Interviewer: How does a small protein grip a site that mixes an exposed strand, greasy side chains and scattered charges? The target is an Fe-S oxidoreductase from Vulcanisaeta, and the minibinder has 92 residues.

Target: MAKIRIRLGTVFDDPEFFEVKMNCTKCGKCCLNTQMELLPEDIERITKLGYRLTDFAVFDGEMWRLRNVDGHCVFLNPQTMQCTIYENRPIGCRLYPLVYDDVEGPYIDKECPAWNTVGRNEINRLGKYLPLFIGRARQTNQWVRLRYGVRT

Starting binder: MIRSEEFFKRFREIVKREPGISVRDLILALKDTNLEFDNLEEGINFTIERYREFEKLGVKDPDAREIYKDFVGFALKKIIKAYIEVKKEENQ

Predicted starting complex, target first:
Amino acid sequence: MAKIRIRLGTVFDDPEFFEVKMNCTKCGKCCLNTQMELLPEDIERITKLGYRLTDFAVFDGEMWRLRNVDGHCVFLNPQTMQCTIYENRPIGCRLYPLVYDDVEGPYIDKECPAWNTVGRNEINRLGKYLPLFIGRARQTNQWVRLRYGVRT
Amino acid sequence: MIRSEEFFKRFREIVKREPGISVRDLILALKDTNLEFDNLEEGINFTIERYREFEKLGVKDPDAREIYKDFVGFALKKIIKAYIEVKKEENQ
């Protein structure tokens, strides 16, 4: 009888879990001058689409973040204001407008036009994960170095 | 690949070494483990035992408890998915 085999990951392996329930207008504003942190899981997902790490990510000294081109996320089509990898968005982009501040903790970014369509139960469900999300994001550089920065 | 017994040995060693470990740090220490089960029942028993071992820690924070519950539930989802794939191959 064939064996059952899994890799025990975290909920970050399931980006659908982190999709905030809201009435998103797909306005593209969240992709302007993005500061979105990338998890190792995001990098794996996006590189499987055929992108190299440096095509879409920049290291800021602590975290890997989405790259901007001409004031917007590299994945934003500026003519349509739509994300070109929408179905493969980083987890932080799925959490948006739920965001995290090191001092204030979780909060809703009211620059999203649909910010007030995020219900309190949804904020409670996902808000408790924001410290874990940030903690995972801080591990990304070590993960990148092990995967891409090793000796030839 | 490891089996349930070895996983719980590692779980107990982590908790013994760091008795006040946060649920966040416990999850991060246990992730990326490659597990093998002979059948679905063994996989389900693994998830039950993860709750039993966690309860011994006495964690009272409801958010921490829910985060651990989701961590276990995600593993169960993976086990069921892997089982379904094995059964699809057997029905080919």

Designer: It has to repay the water it displaces with hydrogen bonds and close fit. Initially, the binder's strand pairs with the target's Ile4, Ile6 and Leu8, while a helix reaches the target's Asp14 and Tyr129. All structures and binding effects here come from prediction, not laboratory measurement.

Interviewer: What does K31W/N34Q do to affinity?

Designer: It raises predicted affinity, giving the best design so far. The binder's Lys31 sits in a loop, uncomfortably near the target's Arg136. Tryptophan removes that repulsion and hydrogen-bonds to the target's Gly9 backbone, while Gln34, on the binder's strand, settles against the target's Arg7. Either could help, and both carry forward.

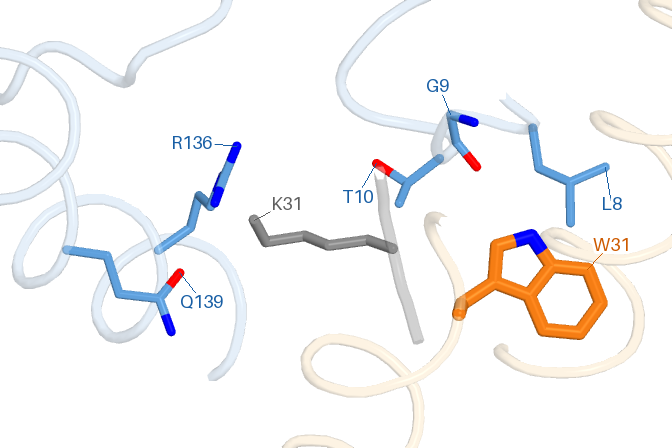
K31W near the target's Gly9, Thr10 and Arg136, with the old side chain gray, the new orange and target residues blue. Here and below, any dashes link polar atoms that lie close in one sampled model; some don't hold up in repeat predictions, and the text doesn't count them.

Interviewer: Is R24L/D32Y an upgrade?

Designer: No, a large predicted downgrade. Leucine trades a hydrogen bond to the target's Lys128 backbone for contact with its Leu132. Tyrosine gives up the binder's Asp32 salt bridge with the target's Arg7 and hydrogen bond to its Gly9. I suspect the lost aspartate.

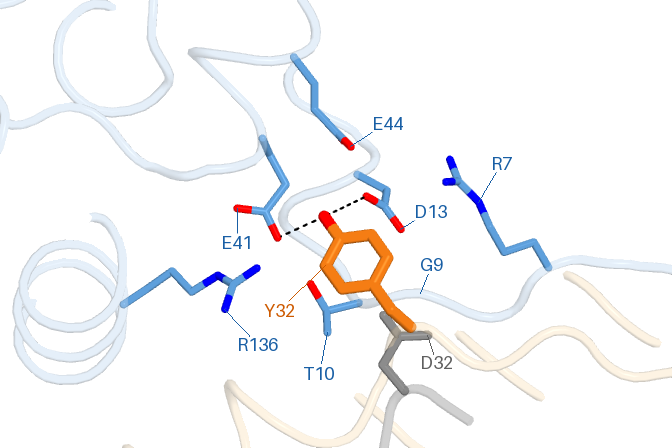
D32Y beside the target's Arg7, Gly9 and Arg136.

Interviewer: Is R24E/A29K worth pursuing?

Designer: Yes, it is predicted to bind better and becomes the best design so far. On the binder's second helix, Glu24 also exchanges the Lys128 bond for the target's Leu132, while Lys29 makes no lasting contact. The binder's Leu28 gains a hydrogen bond to the target's Gln139. Acid may suit this basic neighborhood, though neither substitution is isolated.

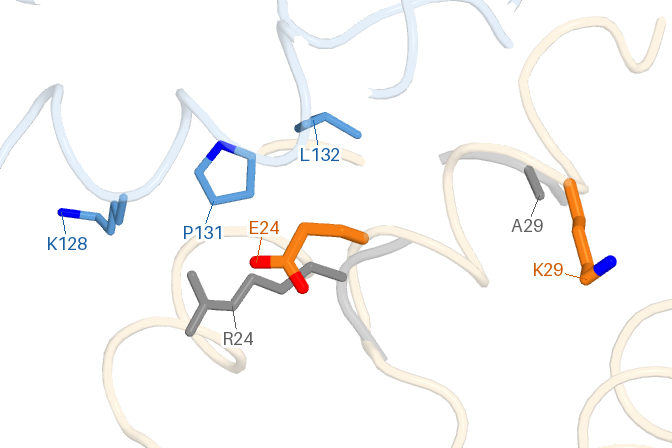
R24E/A29K with the target's Lys128, Pro131 and Leu132.

Interviewer: Would F46A/F74Y be a stronger or weaker candidate?

Designer: Much weaker, the prediction says. Alanine removes the binder's Phe46 contact with the target's Leu8, which also loses the binder's Thr33 and Arg50. Tyr74 shifts from the target's Phe17 toward Thr10. Uncovering that leucine plausibly hurts.

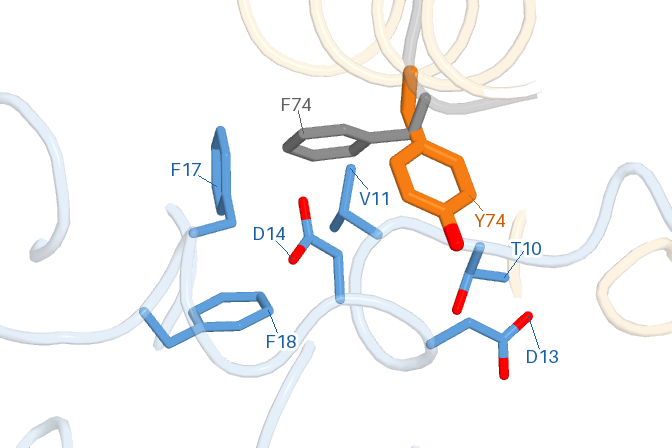
F74Y among the target's Thr10, Val11, Asp14 and Phe17.

Interviewer: Any binding benefit from Q34Y/Y83N?

Designer: No predicted benefit or harm, so neither is kept. The new residues retain the old partners, the target's Arg7 and Ile4 respectively, suggesting tolerant positions.

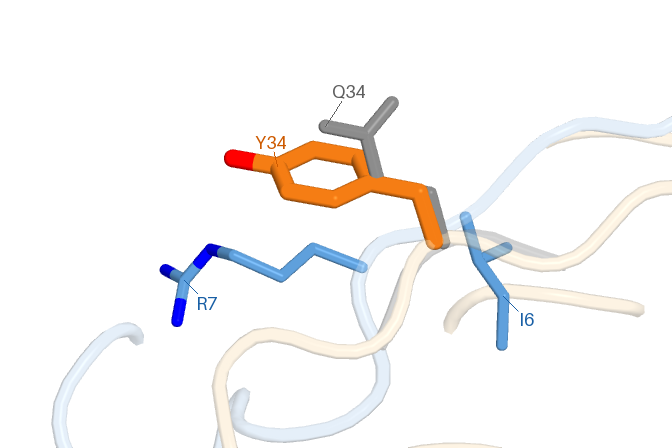
Q34Y beside the target's Ile6 and Arg7.

Interviewer: With L40N/A75F, does the binder become less sticky?

Designer: Yes, far less in the model, which finds no reliable placement for it. The binder's Leu40 and Ala75 only graze the target's strand beforehand. Losing a greasy residue or crowding a small one's space might disturb the fold, but contacts cannot tell us.

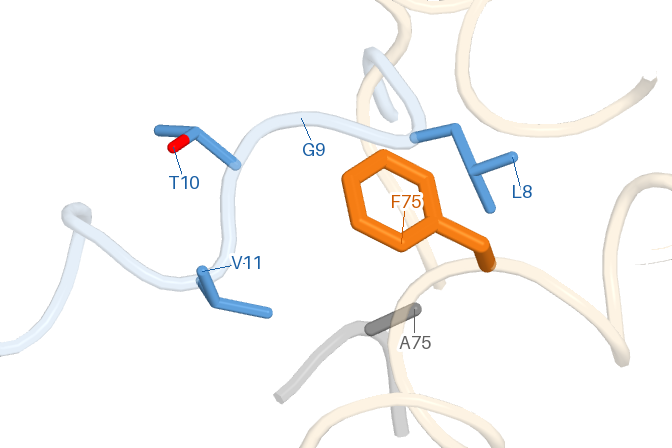
A75F laid onto the earlier design's pose, near the target's Leu8 to Val11.

Interviewer: How does E66N/D70V affect affinity?

Designer: Predicted affinity holds steady, and we keep neither. The binder's long fourth helix loses a salt bridge to the target's Lys128 and a hydrogen bond to its Tyr129, though Val70 still touches that ring. Water may readily replace those bonds.

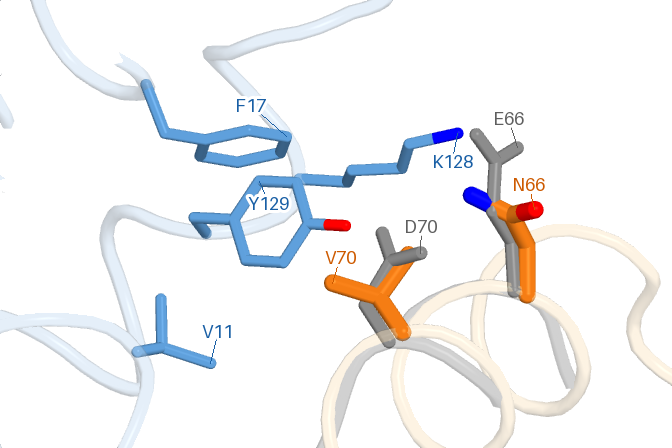
E66N/D70V facing the target's Lys128 and Tyr129.

Interviewer: Does F37W/R50P count as an upgrade?

Designer: No, it is a steep computed downgrade. Trp37 keeps the strand's backbone bond to the target's Ile4 but loses phenylalanine's snug contact with that residue. Pro50 lets go of the target's Leu8 and may distort the binder's third helix, since proline lacks a backbone NH.

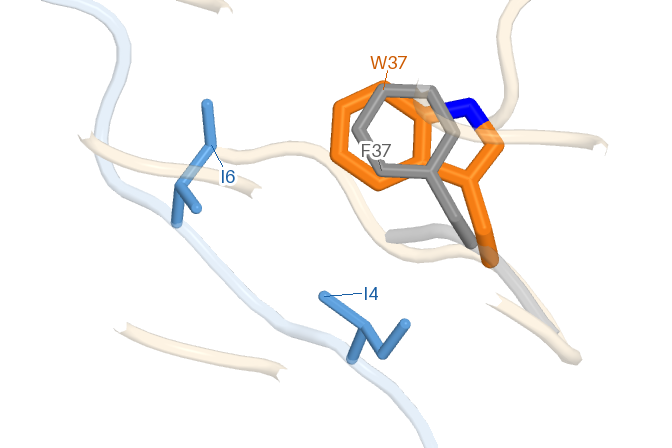
F37W beside the target's Ile4 and Ile6.

Interviewer: Is F37Y/I67Y worth following up?

Designer: No, predicted binding is far worse. Tyr37 preserves phenylalanine's contacts. Tyr67 leaves the target's Tyr129 for its Leu132 and Lys128 backbone, while the binder's Asp63 and Glu66 stop resting against that lysine. Bulk may displace the helix, though the hydroxyl at 37 could also cost something.

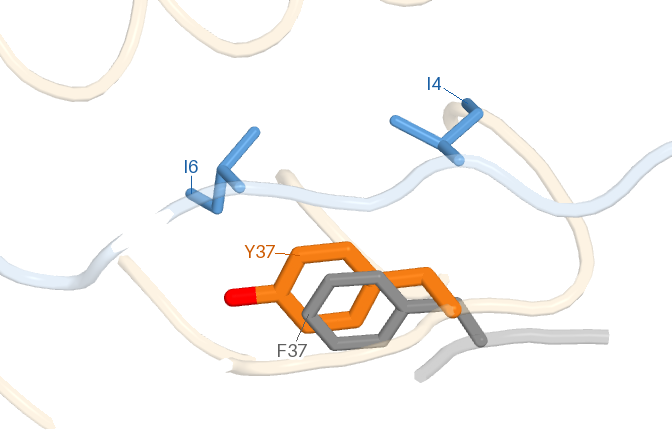
F37Y alongside the target's Ile4 and Ile6.

Interviewer: Is D32Q/L35W stronger or weaker?

Designer: Far weaker, it seems, with no trustworthy bound arrangement predicted. The binder's Asp32 normally bridges the target's Arg7 and Arg136, and its Leu35 fits against the target's Leu8. Lost charge or excess bulk could each upset the strand pairing.

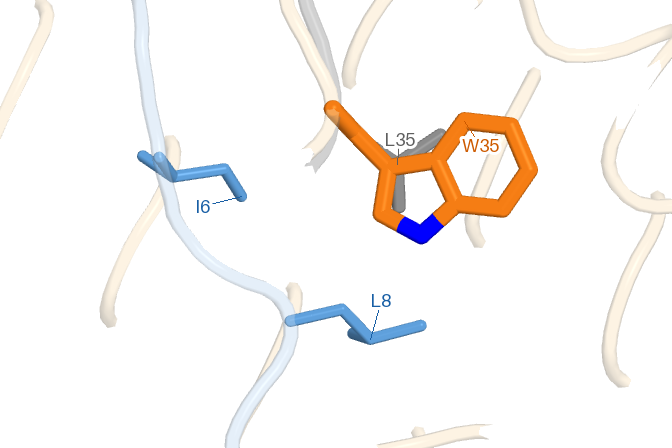
L35W with the target's Ile6 and Leu8.

Interviewer: Does L30W/F74H bring any benefit?

Designer: None predicted, and no harm, so it is set aside. Trp30 reaches the target's Leu8 more fully than leucine. His74 gives up the target's Asp14 and Phe17 but hydrogen-bonds to its Asp13 and Thr10 backbone, perhaps an even exchange.

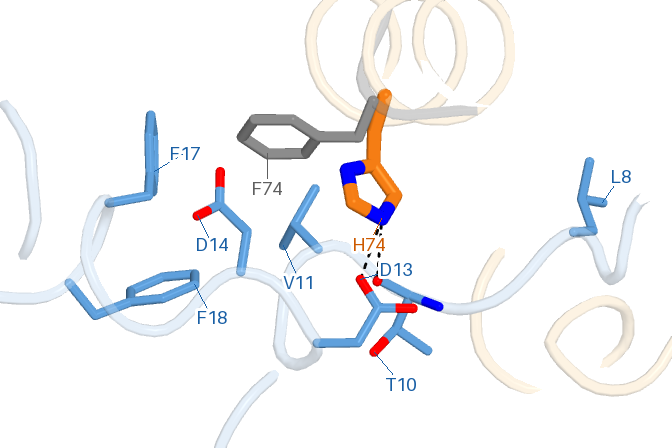
F74H among the target's Thr10, Val11 and Asp13.

Interviewer: Does I67L/F74L make it less sticky?

Designer: Yes, predicted binding weakens. Leu67 keeps the target's Tyr129 but loses its Lys128. Leu74 also surrenders the target's Asp14 and Phe17, and unlike histidine cannot offer side-chain hydrogen bonds in return.

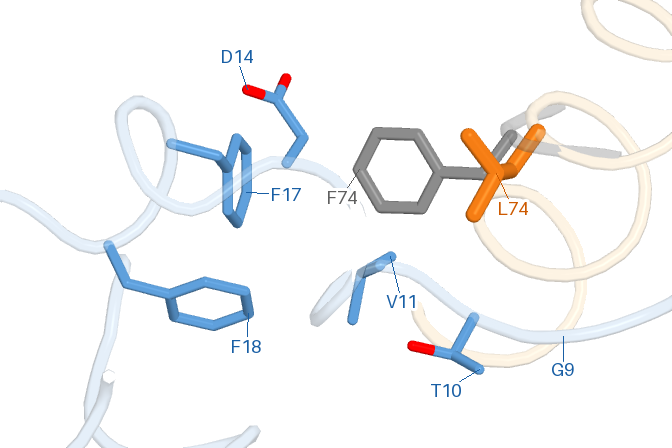
F74L near the target's Thr10, Val11 and Phe17.

Interviewer: What does W31F/K78E do to affinity?

Designer: Nothing meaningful in the prediction, so neither stays. Phe31 loses tryptophan's hydrogen bond to the target's Glu41 but still meets its Phe12 and Arg136, so an aromatic ring may suffice. Glu78 loses lysine's salt bridge to the target's Asp13 and bonds to its Thr10 instead.

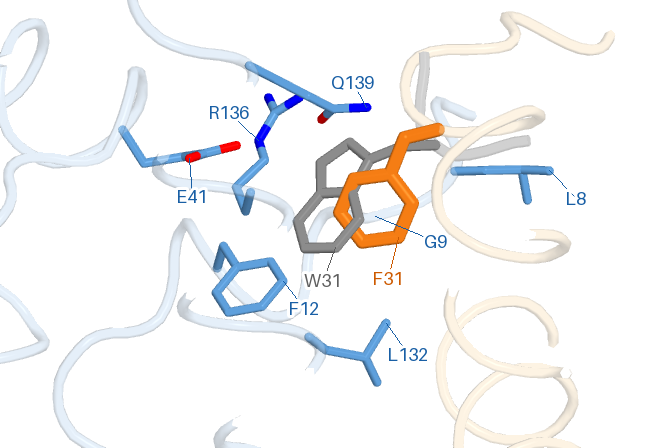
W31F among the target's Phe12, Glu41 and Arg136.

Interviewer: Is E24A/F71H an upgrade?

Designer: More of a predicted sidegrade, and not retained. Ala24 still touches the target's Leu132, so glutamate's charge looks dispensable. His71 trades phenylalanine's contact with the target's Leu8 for a hydrogen bond to its Val11 backbone.

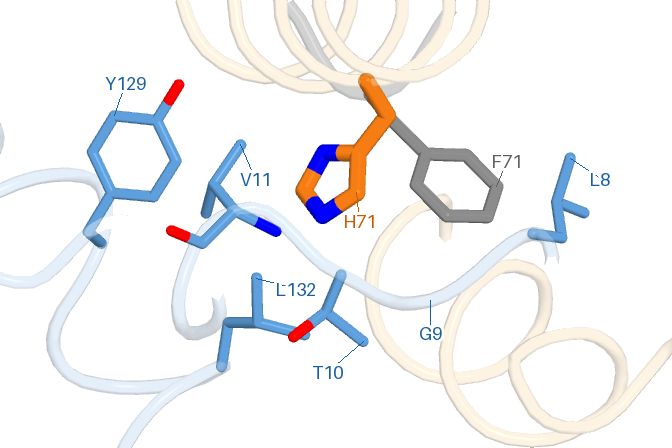
F71H near the target's Leu8, Thr10 and Val11.

Interviewer: Is F74H/K78Q worth pursuing?

Designer: Yes, predicted binding improves, making this the best design so far. His74 again bonds to the target's Thr10 and Asp13. Gln78 drops the Asp13 salt bridge but bonds to the target's backbone at Gly9 as well as Arg7. Since histidine brings no gain alongside L30W, glutamine or the pairing may be responsible.

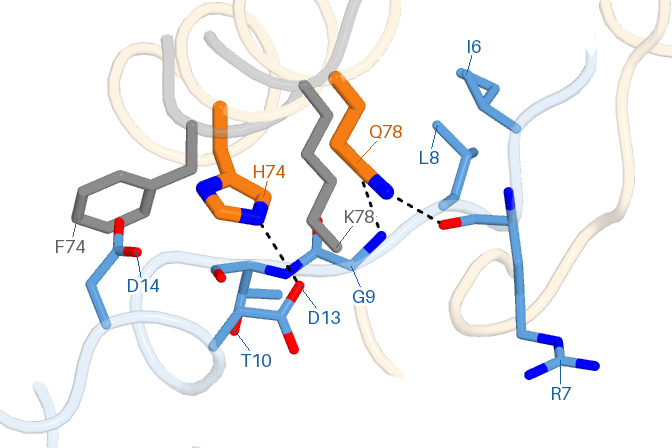
F74H/K78Q beside the target's Arg7, Gly9, Thr10 and Asp13.

Interviewer: Would L35A/D63E be stronger or weaker?

Designer: Weaker, by prediction. Ala35 keeps its backbone bond but is too short to cover the target's Ile6 and Leu8 as leucine does. Glu63 still touches the target's Lys128, without aspartate's salt bridge. Both losses may count.

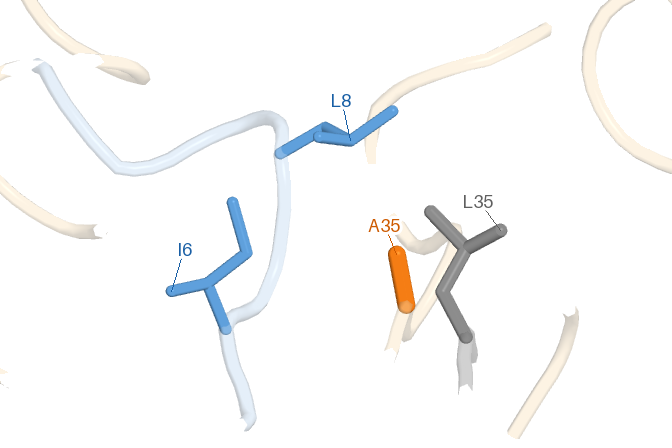
L35A opposite the target's Ile6 and Leu8.

Interviewer: Any benefit from L28I/D70Y?

Designer: None, it is a predicted liability. Ile28 keeps leucine's partners. Tyr70 loses the hydrogen bond to the target's Tyr129 but adds contact with its Phe17 and Phe18, while the binder's Trp31 slips off the target's Thr10 and Leu132. Valine is tolerated at 70, so bulk there or branching at 28 seems likelier than the missing bond.

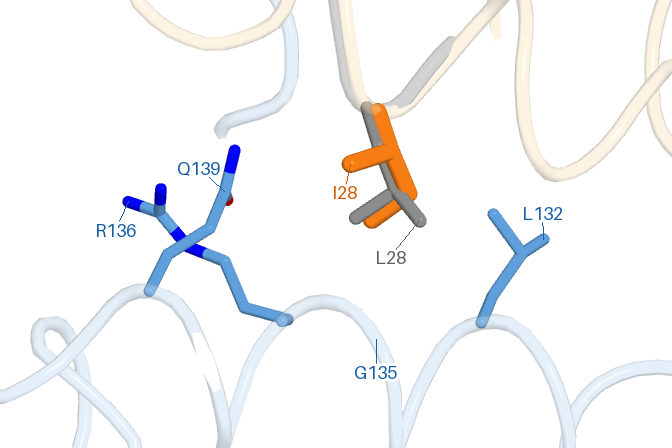
L28I against the target's Leu132, Gly135, Arg136 and Gln139.

Interviewer: Which design comes out best?

Designer: The one carrying R24E/A29K/K31W/N34Q/F74H/K78Q. It is predicted to bind far better than the start, with a confidently modelled interface.

Final binder: MIRSEEFFKRFREIVKREPGISVEDLILKLWDTQLEFDNLEEGINFTIERYREFEKLGVKDPDAREIYKDFVGHALKQIIKAYIEVKKEENQ

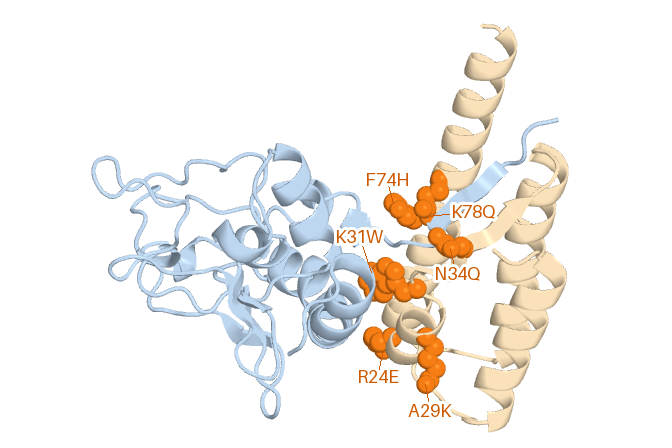
The final complex, with the target pale blue, the binder pale orange and side chains that differ from the start as orange spheres.

Interviewer: What does this target want from a binder?

Designer: The predictions favor a paired strand, with the binder's Leu35 and Phe37 covering the target's Ile4, Ile6 and Leu8, and the binder's Asp32 near the target's arginines. They favor an aromatic residue at binder position 31, leucine at 28 and isoleucine at 67 against the target's helix, and the polar pair His74 and Gln78 along the target's backbone.

Binder positions 24, 34, 66 and 83 look forgiving. The predictions discourage removing the charge at 32, resizing 35, enlarging 37, 67 or 75, stripping greasy side chains from 40 or 46, and putting proline at 50. Every mutant changes two residues, so each single-position preference remains an inference.